# Mutating a minibinder against a Sulfurimonas DUF3828 protein

The target is a DUF3828 domain-containing protein from Sulfurimonas, possibly one domain of it: MTKYFIFYIFFSLTIFASEVDNKPFRELVVSYNHGVLLAAKKKKFDHLQEYLTQEIYFKTWIWLESYQDNYLFMDALLLGIKFGEFNQDGITATLDTHEKWKYRYIDIFRKKVSSEPVKTDYDMRYFFIQLEDGTWKINHIKIIKEVNTPIEDK

The starting binder has 66 residues: EDEEILEILKIFAEFFRAEYLKYLGIKGGTDEDVKFVRRQFVKAIRRYDPPKVLREFRRFIFNFNN

Co-folded model of the target and the binder:
Amino acid sequence: MTKYFIFYIFFSLTIFASEVDNKPFRELVVSYNHGVLLAAKKKKFDHLQEYLTQEIYFKTWIWLESYQDNYLFMDALLLGIKFGEFNQDGITATLDTHEKWKYRYIDIFRKKVSSEPVKTDYDMRYFFIQLEDGTWKINHIKIIKEVNTPIEDK
Amino acid sequence: EDEEILEILKIFAEFFRAEYLKYLGIKGGTDEDVKFVRRQFVKAIRRYDPPKVLREFRRFIFNFNN
Repeated sequence: MTKYFIFYIFFSLTIFASEVDNKPFRELVVSYNHGVLLAAKKKKFDHLQEYLTQEIYFKTWIWLESYQDNYLFMDALLLGIKFGEFNQDGITATLDTHEKWKYRYIDIFRKKVSSEPVKTDYDMRYFFIQLEDGTWKINHIKIIKEVNTPIEDK
Repeated sequence: EDEEILEILKIFAEFFRAEYLKYLGIKGGTDEDVKFVRRQFVKAIRRYDPPKVLREFRRFIFNFNN
């Protein structure tokens, strides 16, 4: 009985250390969102492949490209990210965020604001997968909640 | 309206599928296939408020894999 008690204490300490070690996943989320801002502003997508698996890279690309297909410039600003629950199970992991963004859309032909600017509050879940070489990438992103609040753009 | 929502979702799915096939280099995903579907997507979106509809498009494409 005593050796099983020591085993449980050791196992519990390992769980605490794993939860504290979510820094690489937070860094992936930050890098992704900065990459989105760069892609929206400069049409540079190449660096996003470093952080993303194939399908989520494509989803990000087609989302941002869809504004250009509609002759809109997405003027985005990341106001903040707060990190929430982290879970890891082998080669998969999840990290929750609360994100605040500001968006304005400009019709590039008429050179005027296309719609009322919004502040967007997100609840997001990022899904990660570990590749054979040991690197982690974002594999999926779920938008759990999205609240868009019109703002005065004085 | 339910009918307008369903029409928009079908256009989202067709646009996403066409672009994804081209991205993967799969047969049937040519530049010409995508060009036609893209024009239909743009026409449909312009009936509404495009920025609002495109936010719905993002949620549509991101959430279906979870």

The site centers on a target helix running through Phe58, Ile62, Trp63 and Asp69, flanked by strands bearing Tyr122, Ile143 and Glu146. Three binder helices lie against it. All structures and binding outcomes here come from computation, not experiment. Each round mutates the working design, the best binder so far. Residues belong to the binder unless marked as the target's.

## Round 1: Gly29→Ala

Q: Loop residue Gly29 has no steady target contact. What does adding a methyl group do?

A: The predicted effect is negative. Ala29 makes no steady contact either, so the loop may need glycine's backbone freedom.

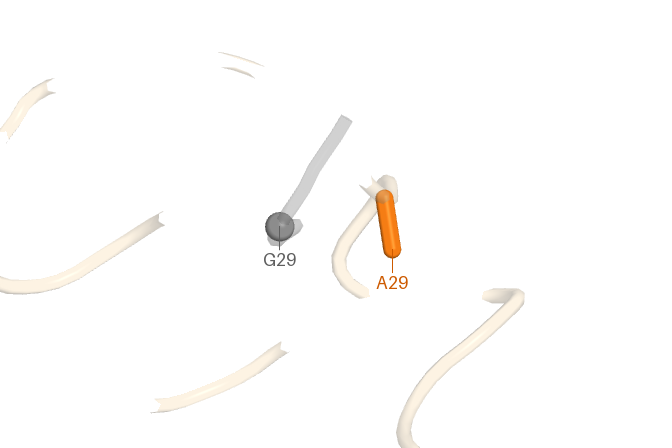
Gly29→Ala has no target residue near enough to draw; close-ups show old side chains gray, new ones orange and target residues blue. Dashes in these pictures mark polar contacts in a single prediction; some don't hold up in repeat predictions, and the text doesn't count them.

## Round 2: Phe16→Leu, Tyr23→Asn

Q: In helix 1, Phe16 rests on target Phe58, Lys59 and Ile62, and Tyr23 on target Gln54, Tyr57 and Phe58. What if both shrink?

A: The pair is predicted to be very damaging. Leu16 keeps only target Ile62, and Asn23 loses steady contact. Either loss could be responsible.

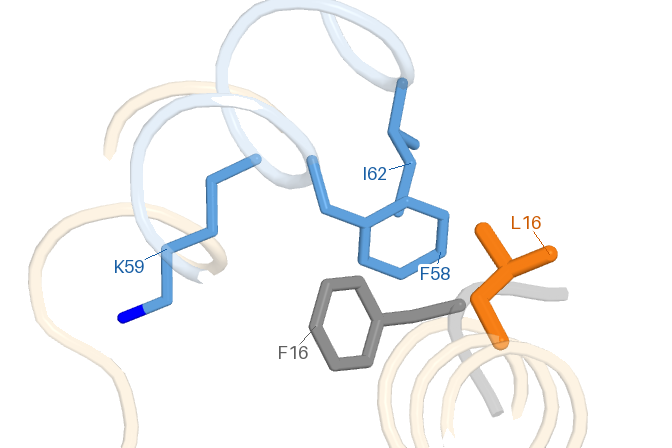
Phe16→Leu with target Phe58, Lys59 and Ile62.

## Round 3: Phe41→Leu, Arg58→Thr

Q: Phe41 in helix 2 touches target Ser66. Arg58 in helix 3 lies against target Trp63 and Ile143 and hydrogen-bonds to target Tyr122. How do smaller replacements fare?

A: The variant scores far below the working design. It cannot be placed reliably on the target, leaving the cause unclear.

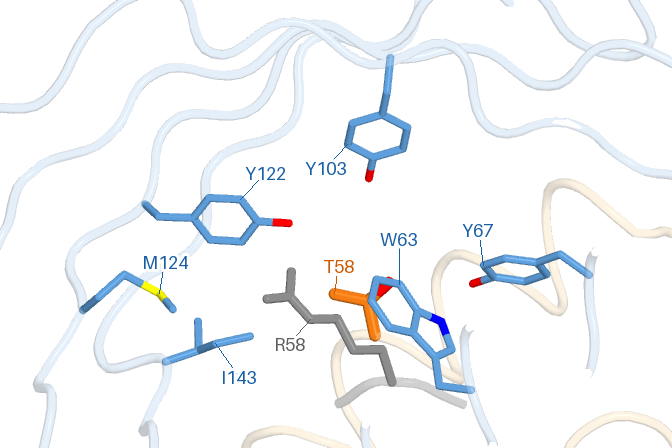
Arg58→Thr with target Trp63, Tyr122, Ile143 and neighbors.

## Round 4: Phe16→Leu

Q: Phe16 spans target Phe58, Lys59 and Ile62. What does leucine do on its own?

A: It is predicted to be very harmful. Leu16 again reaches only target Ile62, suggesting that a broad ring fills this space better. This mutation could alone explain round 2.

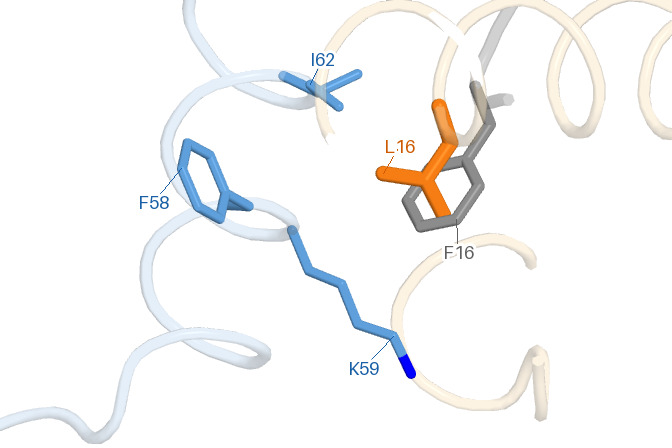
Phe16→Leu beside target Phe58, Lys59 and Ile62.

## Round 5: Arg55→Lys, Arg58→Pro

Q: In helix 3, Arg55 touches target Asn148, while Arg58 meets target Trp63, Tyr122 and Ile143. What follows from replacing both?

A: The predicted effect is strongly negative, and no dependable binding arrangement emerges. Proline may disrupt the helix, though lysine's share is unknown.

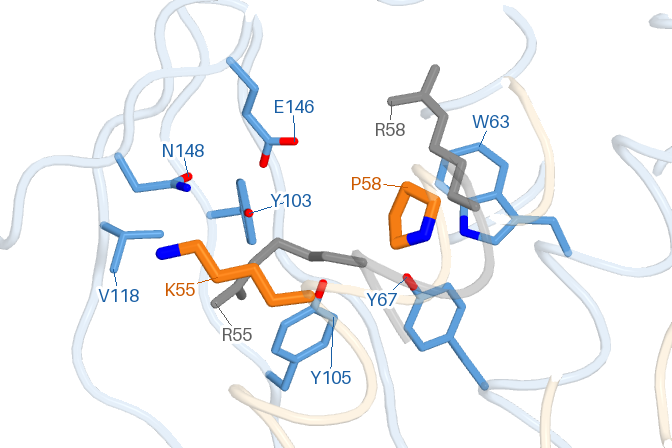
Arg55→Lys and Arg58→Pro with target Trp63, Tyr105, Asn148 and neighbors.

## Round 6: Arg38→Gln, Val42→Ile

Q: Both helix 2 residues touch target Asp69, Arg38 through a salt bridge. How do a neutral amide and a larger branched side chain compare?

A: They score well below the working design. Both merely graze target Asp69, with Ile42 also brushing target Asn70. The lost salt bridge is a plausible cause, but is not isolated.

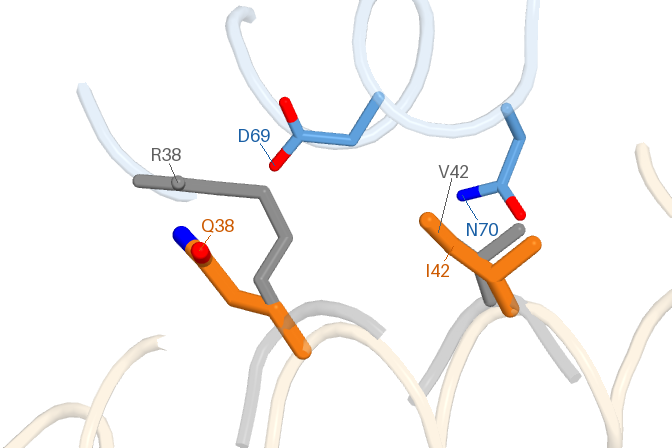
Arg38→Gln and Val42→Ile with target Asp69 and Asn70.

## Round 7: Asp49→Leu

Q: Loop residue Asp49 only brushes target Ser115. What if it becomes hydrophobic?

A: Leucine is predicted to be highly damaging. Its backbone hydrogen-bonds to target Asn70, but Ile45 loses that residue and other contacts shift. Aspartate may help shape the turn into helix 3.

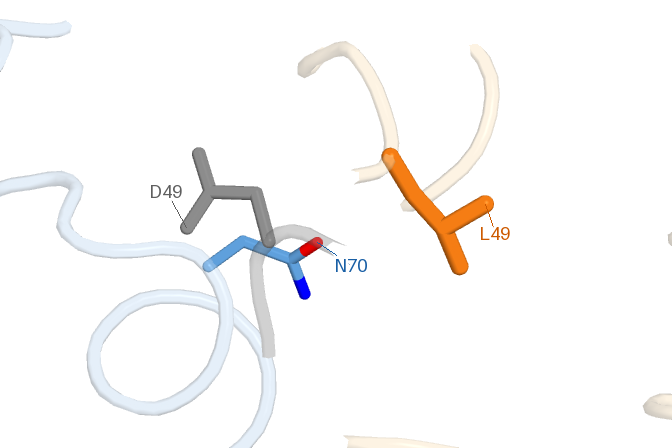
Asp49→Leu with target Asn70, the old binder overlaid on the new pose.

## Round 8: Glu19→Trp

Q: Glu19 in helix 1 touches target Phe58 and Ile62, near the like-charged target Asp69. What does a large neutral ring do?

A: The mutation is predicted to be harmful. Trp19 keeps both contacts and adds target Trp61, while Arg55 and Arg59 lose packing on the target's strands. Its bulk may shift the binder.

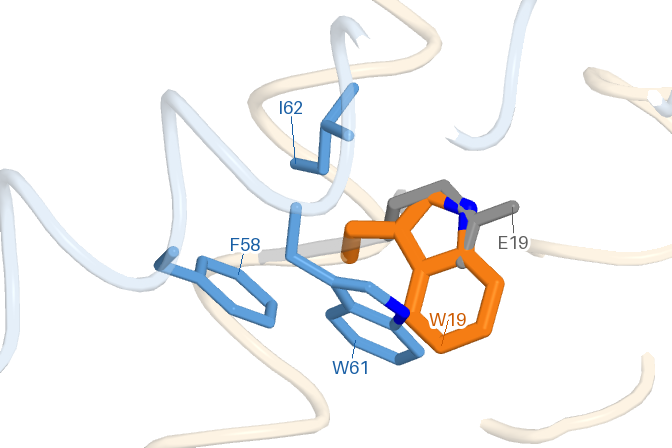
Glu19→Trp with target Phe58, Trp61 and Ile62.

## Round 9: Arg17→Met, Arg59→Ile

Q: Arg17 in helix 1 has no steady target contact. Arg59 in helix 3 touches target Ile143 and forms a salt bridge with target Glu146. What if both turn hydrophobic?

A: The pair is predicted to be advantageous and joins the working design. Met17 settles against target Glu55, Phe58 and Lys59, and Tyr20 gains a hydrogen bond to the backbone of target Glu55. Ile59 keeps both neighbors without the salt bridge. Helix 1 seems to find a better seat, although credit cannot be divided.

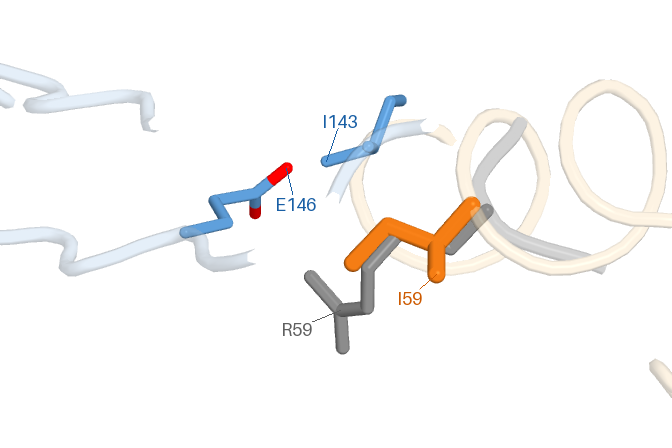
Arg59→Ile with target Ile143 and Glu146.

## Round 10: Phe16→Leu, Arg58→His

Q: Phe16 now rests only on target Ile62, while Arg58 still meets target Trp63, Tyr122 and Ile143. How do leucine and histidine fare?

A: The predicted effect is sharply negative. Both keep those neighbors, though His58 lacks the hydrogen bond. Round 4 makes leucine the likelier cause, perhaps through poorer packing within the binder.

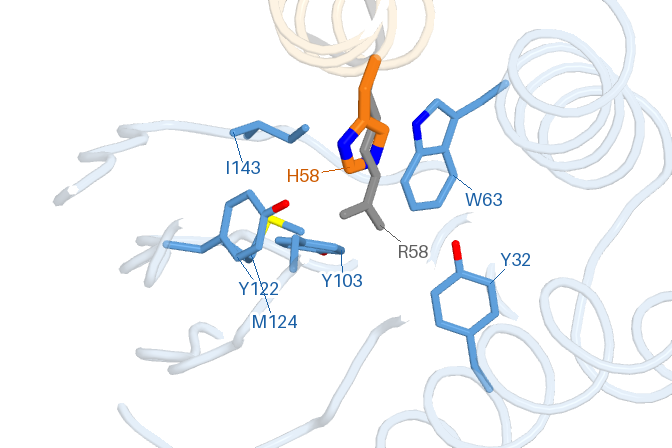
Arg58→His with target Trp63, Tyr122, Ile143 and neighbors.

## Round 11: Thr30→Ser

Q: Loop residue Thr30 has no steady target contact. Does its methyl group matter?

A: Removing it is predicted to be harmless, but brings no gain, so threonine stays. Ser30 also sits clear of the target and preserves the hydroxyl.

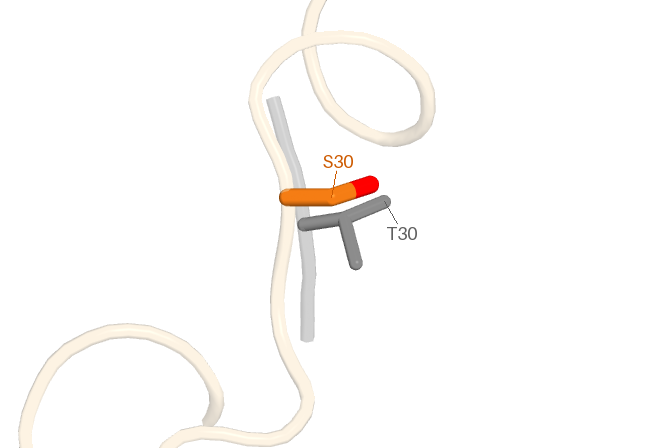
Thr30→Ser, with no target residue near enough to draw.

## Round 12: Ile26→Gly, Ile59→Val

Q: Loop residue Ile26 lacks steady target contact, and Ile59 lies against target Ile143 and Glu146. What does trimming both do?

A: The variant scores above the working design and replaces it. Val59 keeps both partners and Gly26 gains none, so contacts do not explain the gain. Glycine might relax the loop.

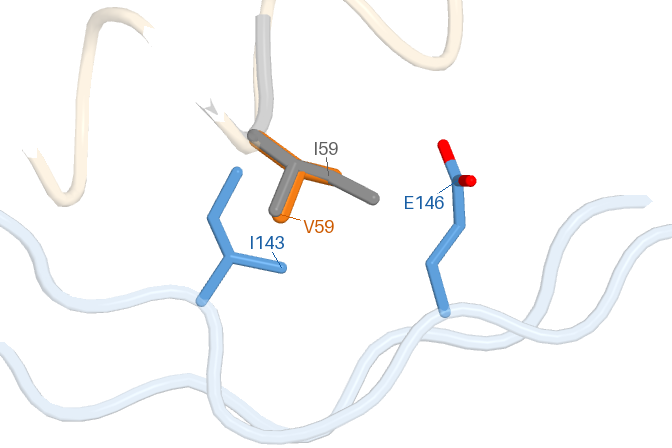
Ile59→Val with target Ile143 and Glu146.

## Round 13: Arg38→Tyr, Asn66→Thr

Q: Arg38 now touches target Ile62 and forms salt bridges with target Glu65 and Asp69. Terminal Asn66 grazes target Glu55. How do tyrosine and threonine compare?

A: They are predicted to be very damaging. Tyr38 touches target Ile62 and Ser66, hydrogen-bonding to the latter's backbone, but both salt bridges vanish. Thr66 has no steady contact, and Met17 and Tyr20 lose packing. As in round 6, the missing charge is a likely contributor.

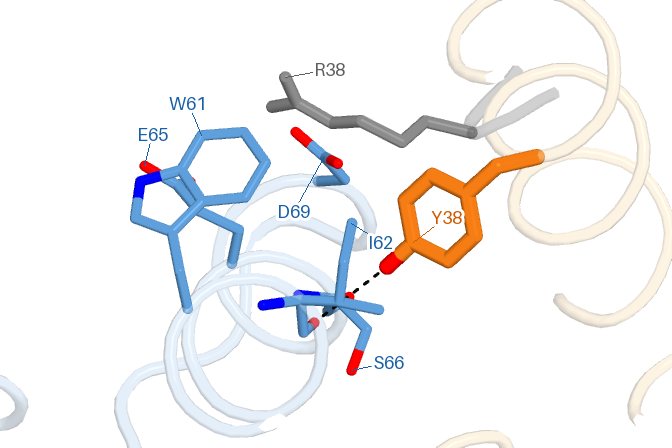
Arg38→Tyr with target Ile62, Glu65, Ser66, Asp69 and Trp61.

## Round 14: Arg38→Lys

Q: Arg38 pairs with target Glu65 and Asp69. What does a different cation do?

A: Lysine is predicted to be tolerated, without displacing arginine. It keeps the salt bridge to target Glu65 and touches target Asp69. Positive charge appears to matter more than exact shape.

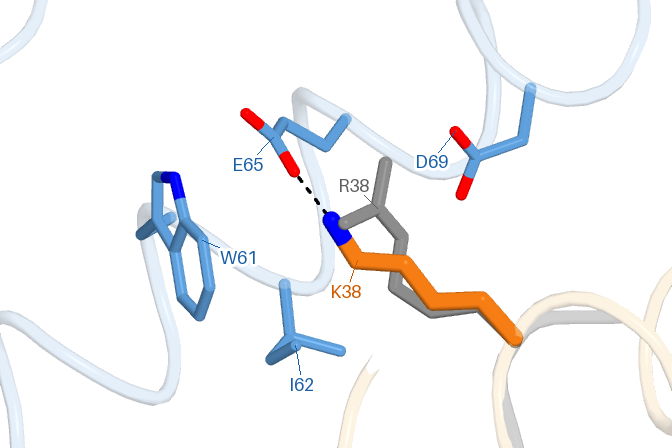
Arg38→Lys with target Trp61, Ile62, Glu65 and Asp69.

## Round 15: Phe16→Ile, Ile45→Phe

Q: Phe16 rests on target Ile62, and Ile45 in helix 2 brushes target Asn70. What if they trade side chains?

A: The swap scores far below the working design. Ile16 only grazes target Ile62, Phe45 has no steady contact, and Tyr20 loses its hydrogen bond. This fits a need for a ring at 16, though Phe45 may contribute.

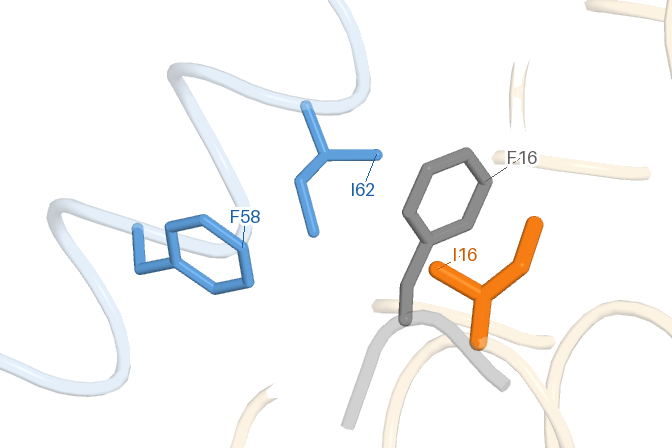
Phe16→Ile with target Phe58 and Ile62.

## Round 16: Arg58→His, Asn66→Ser

Q: Arg58 meets target Trp63, Tyr122 and Ile143, while Asn66 grazes target Glu55. What do histidine and serine do?

A: The pair is predicted to be harmless but no better, and is not kept. His58 lies against all three partners, and Ser66 has no steady contact. Ring packing may offset the lost hydrogen bond, which points further to Leu16 in round 10.

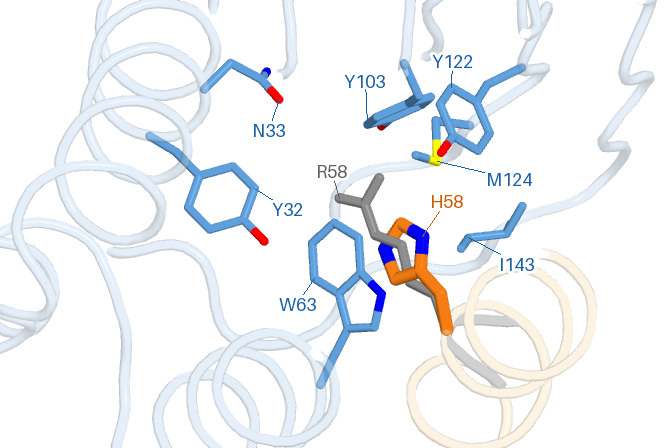
Arg58→His among target Trp63, Tyr122, Ile143 and neighbors.

## Round 17: Tyr23→Arg

Q: Tyr23 now only brushes target Gln54. How does a flexible, charged side chain fare?

A: Arginine is predicted to be helpful and enters the working design. It merely grazes target Phe58, so direct contacts leave the gain unexplained.

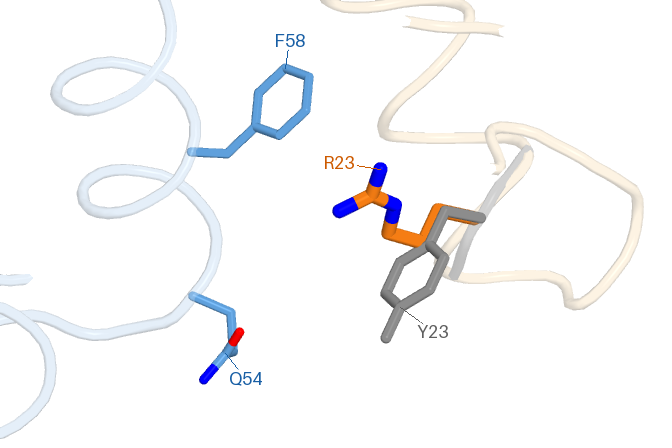
Tyr23→Arg with target Gln54 and Phe58.

## Round 18: Gly29→Ala, Arg58→His

Q: Gly29 has no steady target contact, and Arg58 lies against target Trp63 and Ile143. What does this combination do?

A: Its predicted effect is negative. His58 keeps both partners and adds target Tyr122, while Ala29 stays clear of the target. Rounds 1 and 16 suggest alanine is responsible.

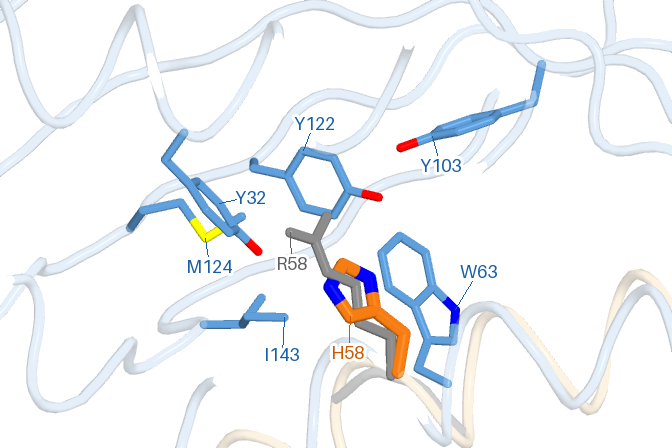
Arg58→His beside target Trp63, Tyr122, Ile143 and neighbors.

## Round 19: Val34→Ala, Phe64→Tyr

Q: Val34 in helix 2 touches target Phe58 and Trp61. The backbone of Phe64, in the tail, hydrogen-bonds to target Lys59. What follows from shrinking one and adding a hydroxyl to the other?

A: The variant scores below the working design. Tyr64 keeps the hydrogen bond, but Ala34 loses both aromatic partners, making lost packing the likelier cause.

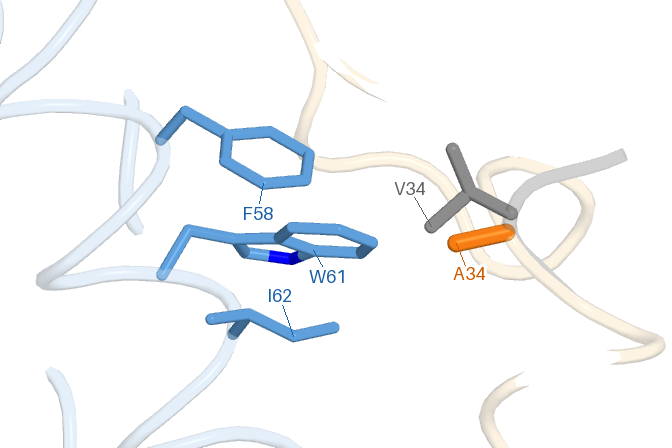
Val34→Ala with target Phe58, Trp61 and Ile62.

## The resulting design

The best design comes from round 17 and carries Arg17→Met, Tyr23→Arg, Ile26→Gly and Arg59→Val, the last by way of isoleucine. It scores far above the start, with a confidently predicted interface.

Its sequence is: EDEEILEILKIFAEFFMAEYLKRLGGKGGTDEDVKFVRRQFVKAIRRYDPPKVLREFRVFIFNFNN

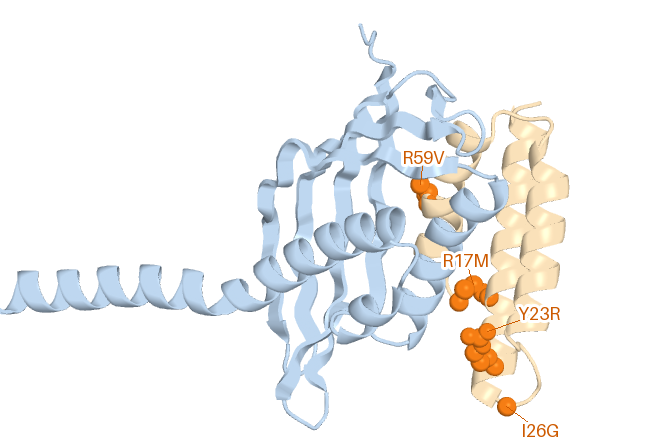
The final complex, with the target pale blue, the binder pale orange and side chains differing from the start as orange spheres.

## What this target wants

The predictions favor hydrophobic cover on the target helix around Phe58, Trp61 and Ile62, supplied by Phe16, Met17, Tyr20, Val34 and Phe57. They also favor a cation at binder position 38, either arginine or lysine, facing target Glu65 and Asp69.

Binder helix 3 carries the other half of the interface. Position 58 accepts arginine or histidine against target Trp63 and Ile143, and a small hydrophobic residue serves at 59, with no apparent need for a salt bridge. Pro51, Leu54 and Arg55 cover the region around target Tyr67 and Tyr105, while Phe62 nestles among target Ile56, Trp63, Ile141 and Ile143. Of these four, only Arg55 was mutated, and never alone, so their roles rest on modelled contacts.

The predictions argue against leucine at 16 or 49, tryptophan at 19 and alanine at 29. With less certainty, because these came in pairs, they also disfavor isoleucine at 16, alanine at 34, a neutral residue at 38, and threonine or proline at 58.